# Reading a minibinder's interface, step by step

The starting design is a helical minibinder of 69 residues that rests its second and third helices against the target, an NADH:ubiquinone oxidoreductase 30kDa subunit domain-containing protein from Chloroflexota. Nothing here has been assayed: all structures and effects on binding are model predictions.

Target: MTERPTDNQKLDESIVDLTAGKPSETAVDGLNPKGQEFSKIMDRALAGYKVTSGGRGDMPSVLIQKDDLTAIAGMCKKDLGMDMLHCLFAVDYEDYLEINYVLFSIQNDQKLLLKIHLPAEKPRVSTLEHLWISANWYERETRDLFGVEFDGSSDLSPLLLFDGFEGNPGLRSFPLHDYEEW

Starting design: GIMSKEENLEEMDKRLDELAEKGVSPPLVKAAEKVYEYVEENPDLTDGEALELALFFLHIYERAKRANR

The predicted pose of the binder on its target:
Amino acid sequence: MTERPTDNQKLDESIVDLTAGKPSETAVDGLNPKGQEFSKIMDRALAGYKVTSGGRGDMPSVLIQKDDLTAIAGMCKKDLGMDMLHCLFAVDYEDYLEINYVLFSIQNDQKLLLKIHLPAEKPRVSTLEHLWISANWYERETRDLFGVEFDGSSDLSPLLLFDGFEGNPGLRSFPLHDYEEW
Amino acid sequence: GIMSKEENLEEMDKRLDELAEKGVSPPLVKAAEKVYEYVEENPDLTDGEALELALFFLHIYERAKRANR
């Protein structure tokens, strides 16, 4: 079997690198049928909020306003059955931080990527620890690595860094010579 | 079905033993141990909550494995 040809295979032969009529906005990050079905549910659930929708495969994504996070996350947990926070991670884009919440509904076999953007200076947002128990843990990791404040958190003790550590090693501004993430 | 709290504790314990055998970085081992201890010390966690915490544990475990290279 020679399913490994190109490099990218990975690069993906599903990328048809020439489709002249290819509409760039549809093809590149398109959802599969299962993802499209869930995306329609999310569009209805999020009517009235400012959102930017996207996603890949079976996982829609929505970029929302940080001030809407608690309401939207609460609706996801309580009304849409998204009973598990699969992971939470930050990306440093220098001018802003993007916080990503990967939510699963185990019972409905659905996945959602919920995103917010925070200003790079004094980034802060409400905790979600009341919705998903693991959120406190991911939030402490994110605070240690990126300096994000999670308002309302019940436990702010460092998780990865020792007391008195200066700086946030997840940020691009942190010195590169100490490169490993611990 | 969803793995029980007890099954998740067993899996975490095995992985903590692996980290100790490989001499993995103390801060990541300490974080993984805090998760294990929290799950063990909180008898009222549901199986779903224990699974969420086990997933965070696996996240730390995978970081620890990468750092050990």
């Amino acid at each position: 079997m020679t399913e490994r040809p190109t490099d990218n295979q990975k690069l993906d032969e599903s990328i048809v690198d020439l489709t002249a009529g290819k509409p760039s906005e549809t093809a590149v990050d398109g959802l599969n049928p299962k993802g499209q079905e869930f995306s329609k549910i999310m569009d209805r659930a999020l009517a009235g909020y400012k959102v930017t929708s996207g996603g890949r495969g079976d996982m829609p994504s929505v970029l929302i306003q940080k001030d809407d996070l608690t309401a939207i996350a609460g609706m996801c947990k309580k009304d849409l059955g998204m009973d598990m926070l699969h992971c939470l991670f930050a990306v440093d884009y220098e001018d802003y931080l993007e916080i990503n919440y990967v939510l699963f509904s185990i019972q409905n076999d659905q996945k959602l990527l919920l995103k917010i953007h925070l200003p790079a200076e004094k980034p802060r947002v409400s905790t979600l620890e009341h919705l998903w128990i693991s959120a406190n843990w991911y939030e402490r990791e994110t605070r240690d690595l990126f300096g994000v404040e999670f308002d309302g958190s019940s436990d702010l003790s460092p998780l990865l860094l020792f007391d008195g550590f200066e700086g946030n090693p997840g940020l691009r501004s942190f010195p590169l010579h100490d490169y490993e993430e611990w | 079905g969803i793995m029980s709290k007890e099954e998740n504790l067993e899996e975490m314990d095995k992985r903590l033993d692996e980290l100790a055998e490989k001499g993995v970085s103390p801060p990541l081992v300490k974080a993984a141990e805090k998760v294990y201890e929290y799950v063990e010390e909180n008898p009222d966690l549901t199986d779903g909550e224990a699974l969420e915490l086990a997933l965070f544990f696996l996240h730390i475990y995978e970081r620890a494995k990468r750092a050990n290279r």

Residues are the binder's unless marked as the target's. On helix 2, K34, V35 and Y38 gather around target W137, and A31 meets target L159. On helix 3, E49 and L53 lie against target I133, L51 and L55 against target M84, and F56 against target W137, Y138 and L159. E52 hydrogen-bonds to target I133 and S134, while H59 and R63 engage target E141.

Each step makes replacements in the template, the best design so far, and is judged against it.

## Step 1

Do E52->D, I60->V and R63->A do anything to binding at all?

Prediction: Yes, they weaken it. In the template, E52 hydrogen-bonds to the backbone of target I133 and S134. Aspartate keeps the charge but is one carbon shorter, and it loses those bonds. A63 gives up the salt bridge to target E141, and V60 loses a marginal contact. Either polar loss could explain the decline. The template stays.

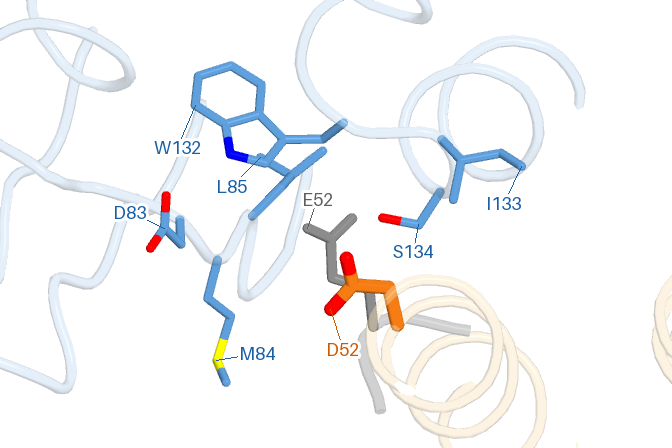
E52->D near target M84, I133 and S134, with the old side chain gray, the new one orange and the target's residues blue. In every panel, a dashed line is a polar contact in that particular model; some don't hold up in repeat predictions, and the text doesn't count them.

## Step 2

What is the verdict on L28->W and F56->I?

Prediction: Strongly detrimental. W28 gains contact with target L160 and W182, which L28 hardly reaches. I56 still meets target W137 and Y138 but lets go of target L159. A short, branched side chain probably fills this aromatic patch less well than a ring, though the bulky tryptophan may share the blame. Neither replacement is kept.

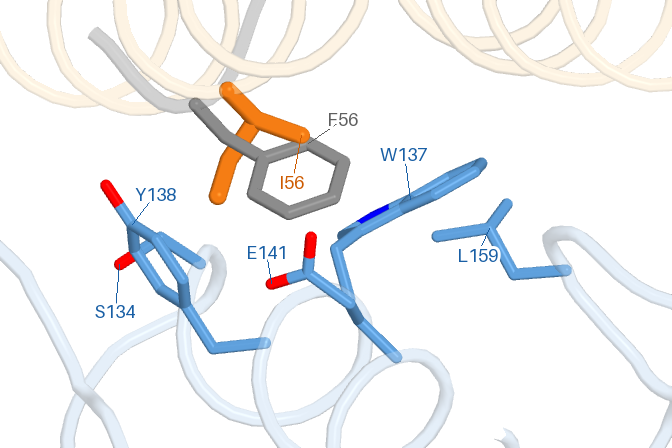
F56->I beside target W137, Y138 and L159.

## Step 3

Do P27->V and G48->L raise binding?

Prediction: They do. P27 in helix 2 and G48 in helix 3 only graze the target, whereas V27 rests against target L160 and L48 against target D83. F56 also reaches target E141. Added surface at both edges may help, as may replacing proline and glycine, which are generally poor helix formers. K34 gains a hydrogen bond to the backbone of target P158, but it does so in steps 1 and 2 as well, so that says little. This design becomes the template.

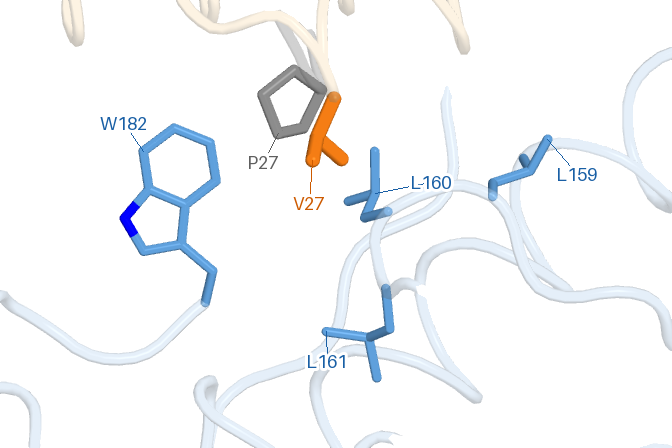
P27->V near target L159, L160 and L161.

## Step 4

Do A31->Y, E49->Y and L55->F leave the binder holding the target better or worse than the template does?

Prediction: Worse. Y31 reaches target P158 and L160, Y49 keeps the contact with target I133, and F55 adds target H86 to M84. However, the binder moves, breaking the contacts of V27 with target L160, K34 with target P158 and F56 with target E141. The added rings may be more than the existing fit can accommodate. The template is unchanged.

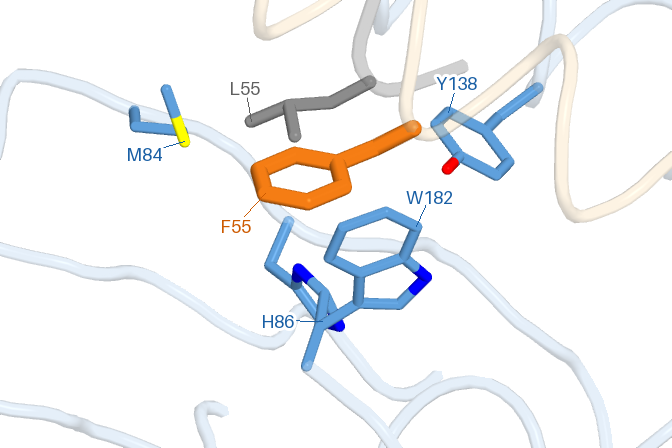
L55->F beside target M84, H86 and Y138.

## Step 5

Relative to the template, is the variant with E49->Y and I60->R a tighter or a looser binder?

Prediction: Much looser. In the template, E49 lies against target I133, and I60 sits at the fringe of target E141 and L160. The variant cannot be placed reliably, so its contacts offer no explanation. Y49 does allow a placement in step 4, which casts some suspicion on the long, charged R60 without isolating it. Both are dropped.

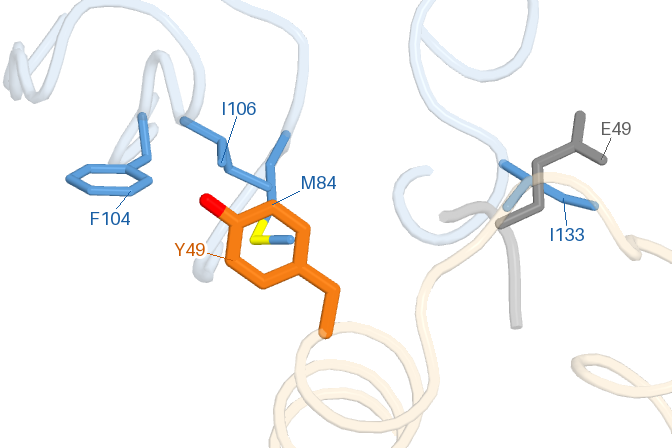
E49->Y near target M84, I106 and I133, with the variant laid onto the template's pose.

## Step 6

Do V27->A and L55->A have any effect on binding?

Prediction: Not really, they are neutral. A27 largely withdraws from target L160, and A55 from target M84. Trimming both at no clear cost suggests that neither contact is essential, and that the gain in step 3 may owe more to L48 or to removing proline. The template keeps V27 and L55.

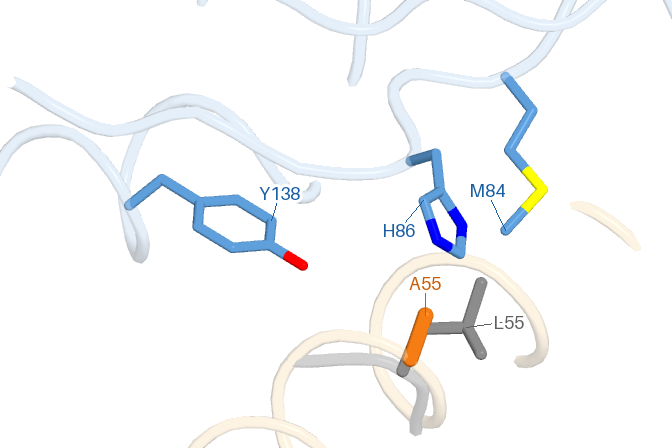
L55->A near target M84, H86 and Y138.

## Step 7

What is the verdict on E11->I, V27->S and L55->I?

Prediction: Neutral. Position 11, in helix 1, is off the interface with either residue. S27 only skims target L159 and L160, while I55 keeps target M84 and adds target H86. The binder adjusts its seating, and positions 27 and 55 again appear tolerant. Nothing is carried forward.

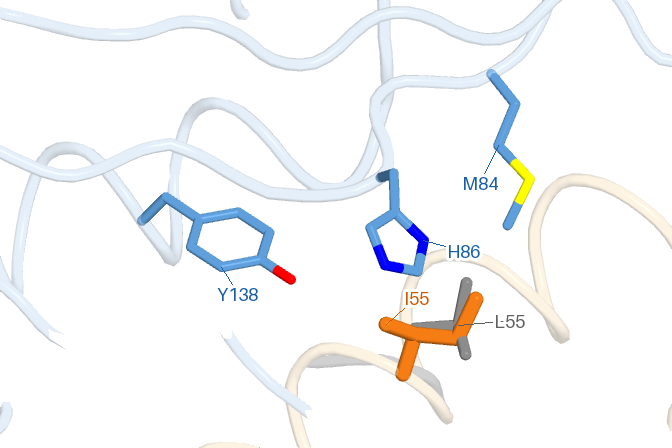
L55->I beside target M84, H86 and Y138.

## Step 8

Do L51->Y and L53->K raise binding?

Prediction: They don't; they lower it sharply. The template's L51 touches target M84, and L53 nestles against target I133, S134 and W137. No dependable arrangement emerges for the variant. Burying lysine's charge in that largely nonpolar spot is a plausible cause, though the larger Y51 may contribute. The template stands.

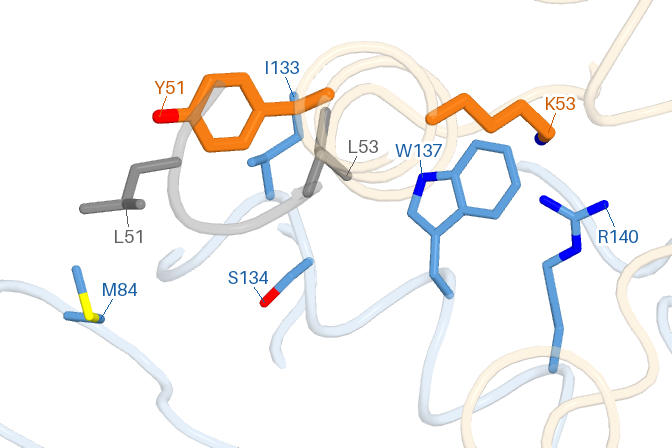
L53->K and L51->Y near target M84, I133 and W137, with the variant laid onto the template's pose.

## Step 9

Do Y38->V, L53->M and F56->M leave binding better or worse than the template's?

Prediction: Far worse. M53 keeps leucine's partners, but V38 leaves target I133 and scarcely reaches target W137. M56 picks up target S134 while losing target E141 and L159. The binder slides, bringing F57 onto target W137 and pulling V27 and K34 from their contacts. Losing the rings at 38 and 56 is the likeliest cause, since broad, flat side chains suit the target's tryptophan. The variant is set aside.

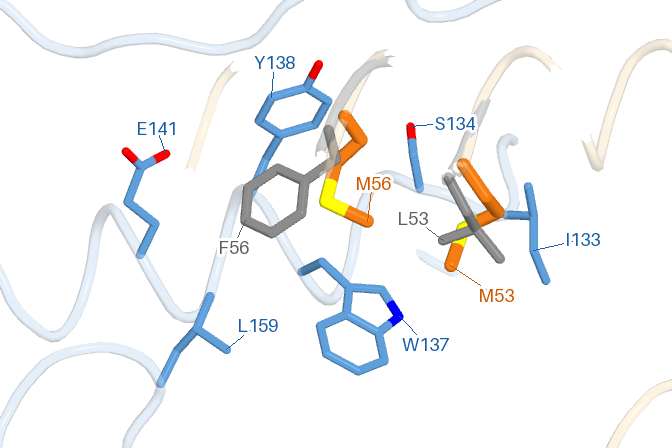
F56->M and L53->M among target I133, W137, Y138 and L159.

## Step 10

Is the variant with Y38->L, L45->M and F56->V tighter or looser than the template?

Prediction: Much looser. Loop position 45 remains peripheral to target I133. L38 retains just a trace of contact with target W137, and V56 loses target E141 and L159. The binder again resettles, with F57 and I60 moving onto target W137 as V35 leaves it. Hydrophobicity alone seems no substitute for the aromatic pair. The template is retained.

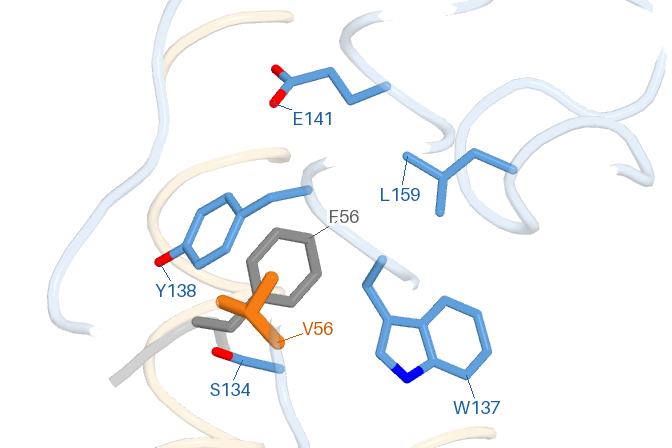
F56->V near target S134, W137, Y138 and L159.

## Step 11

Do S25->N, K30->R and L51->H do anything to binding?

Prediction: Yes, they strengthen it. Loop position 25 and position 30 in helix 2 make no lasting contact before or after, and H51 touches target M84 less than leucine does. E52 gains a hydrogen bond to the backbone of target L85 and keeps its others, though it rests less on target I133. Better anchoring of E52 may be the reason, but the contacts do not show which replacement is responsible. All three enter the template.

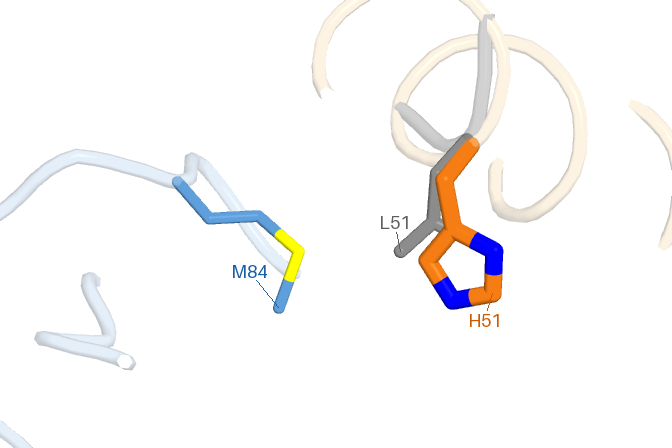
L51->H beside target M84.

## Step 12

What is the verdict on E49->L and R63->Q?

Prediction: Detrimental. L49 meets target I133 just as glutamate does, while the shorter, uncharged Q63 loses the salt bridge to target E141. That loss is the visible change and echoes step 1, so a positive charge here probably helps. An effect of L49 cannot be excluded. Neither is adopted.

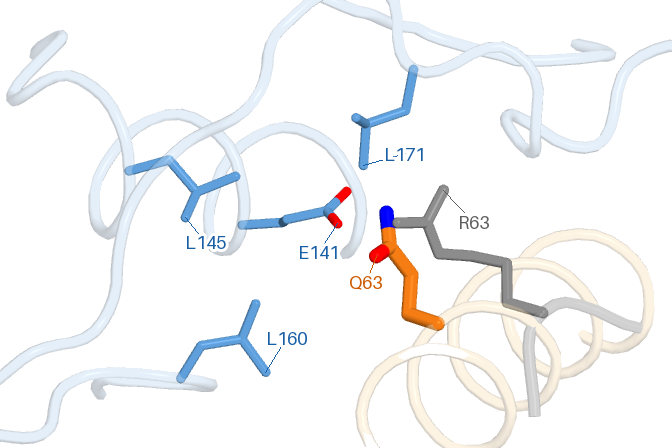
R63->Q near target E141, L145 and L160.

## Step 13

Do Y38->V, L48->Y and L55->F raise binding?

Prediction: They don't; they lower it greatly. Y48 adds target I106 to D83, and F55 adds target H86 to M84. V38 still touches target W137 but loses target I133. As in steps 9 and 10, removing Y38 accompanies a large decline, here with F56 intact. That points toward the tyrosine, although F55 also appears in the weaker design of step 4. The template carries on.

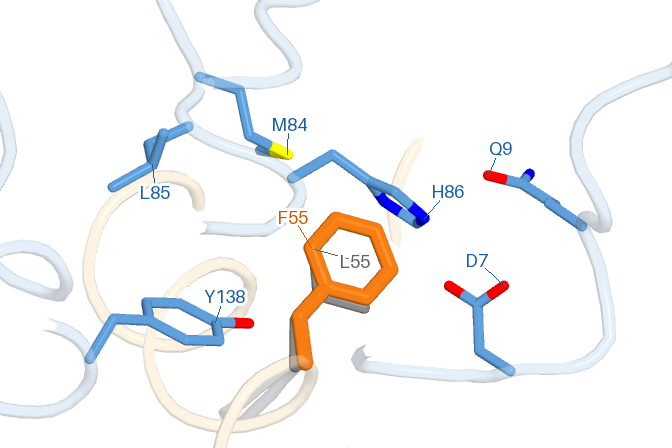
L55->F near target M84, L85, H86 and Y138.

## Step 14

Do E49->K and E52->A leave binding better or worse than the template's?

Prediction: Far worse. Alanine cannot make E52's hydrogen bonds to target L85, I133 and S134, and K49, with its charge reversed, leaves target I133. The binder adopts a different orientation in which neither position holds the target. This fits a role for E52 in positioning helix 3, though K49 may also matter. Both are discarded.

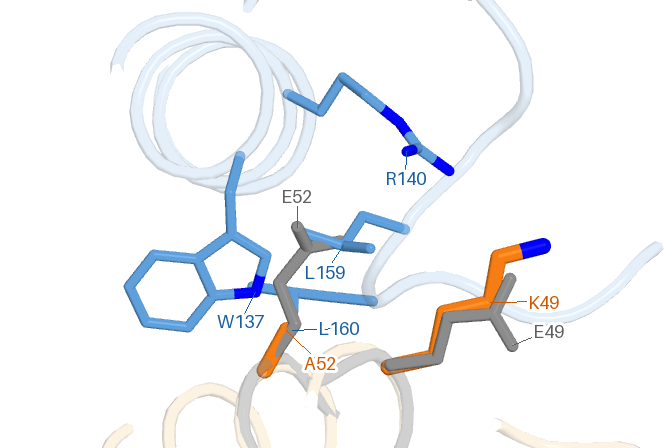
E52->A and E49->K with target W137, R140, L159 and L160, the old binder laid onto the new pose.

## Step 15

Is the variant with S4->T and E41->D tighter or looser than the template?

Prediction: Neither; affinity about matches the template's. Position 4, in the opening loop, and position 41, in helix 2, stay clear of the target before and after. Little change is expected from such conservative replacements away from the interface. The template remains as it is.

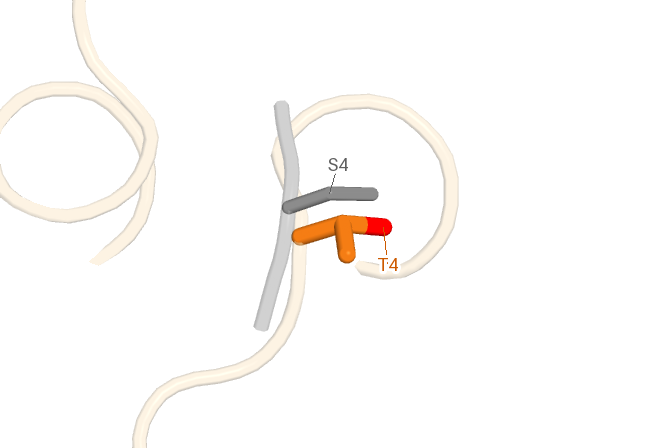
S4->T, with no target residue close enough to be drawn.

## Step 16

Do V27->R, L28->A and E52->I have any effect on binding?

Prediction: Yes, they weaken it severely. V27 and L28 border target L160 in the template, and E52 bonds to the target's backbone. The variant's position is too uncertain for contacts to be read. Isoleucine's side chain cannot accept hydrogen bonds, so losing E52 is the leading suspect, though the helix 2 replacements may add to the cost. None is kept.

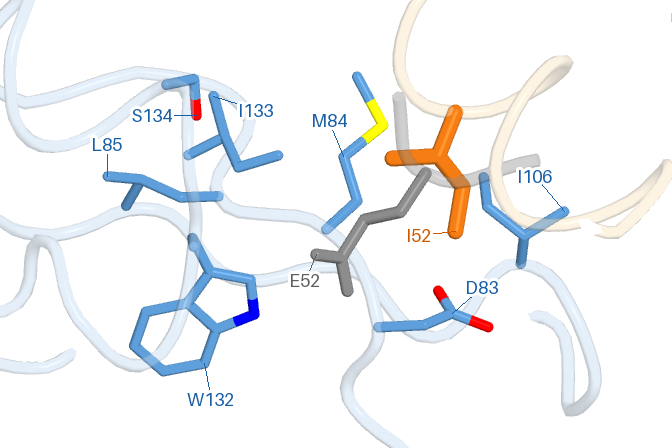
E52->I near target M84, L85, I133 and S134.

## The resulting design

The best design comes from step 11 and carries S25->N, P27->V, K30->R, G48->L and L51->H. It is predicted to bind better than the start, with a confidently modelled interface.

Its sequence: GIMSKEENLEEMDKRLDELAEKGVNPVLVRAAEKVYEYVEENPDLTDLEAHELALFFLHIYERAKRANR

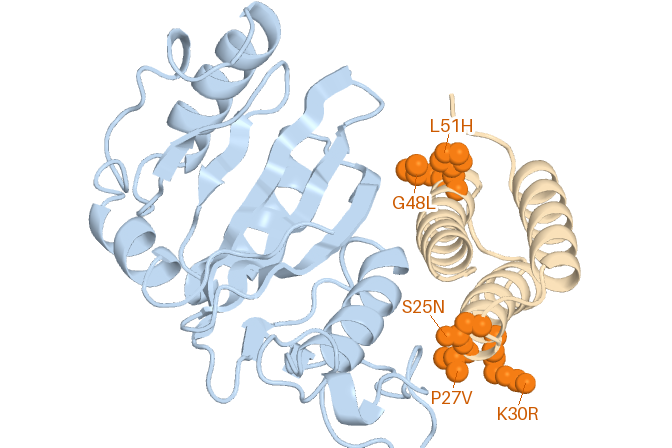
The whole final complex, with the target pale blue, the binder pale orange and the side chains that differ from the start as orange spheres.

## What this target wants

Replacements always come in groups here, so each position's role is inferred. The predictions favor glutamate at 52, long enough to hydrogen-bond to the backbone of target L85, I133 and S134. Around target I133, W137 and Y138, they favor the aromatic Y38 and F56, supported by nonpolar V35 and L53. At target E141, they favor H59's hydrogen bond and R63's positive charge.

At the edges, the favored design has leucine at 48, histidine at 51 and glutamate at 49, where every replacement tried belongs to a design predicted to be weaker. Position 27 tolerates valine, alanine or serine, and position 55 leucine, isoleucine or alanine.

The predictions argue against shortening or removing the acid at 52, trading the rings at 38 and 56 for aliphatic side chains, putting a charge at 53, or neutralizing 63. Extra aromatic bulk at the rim often adds contacts, but it never comes with better predicted binding in these steps.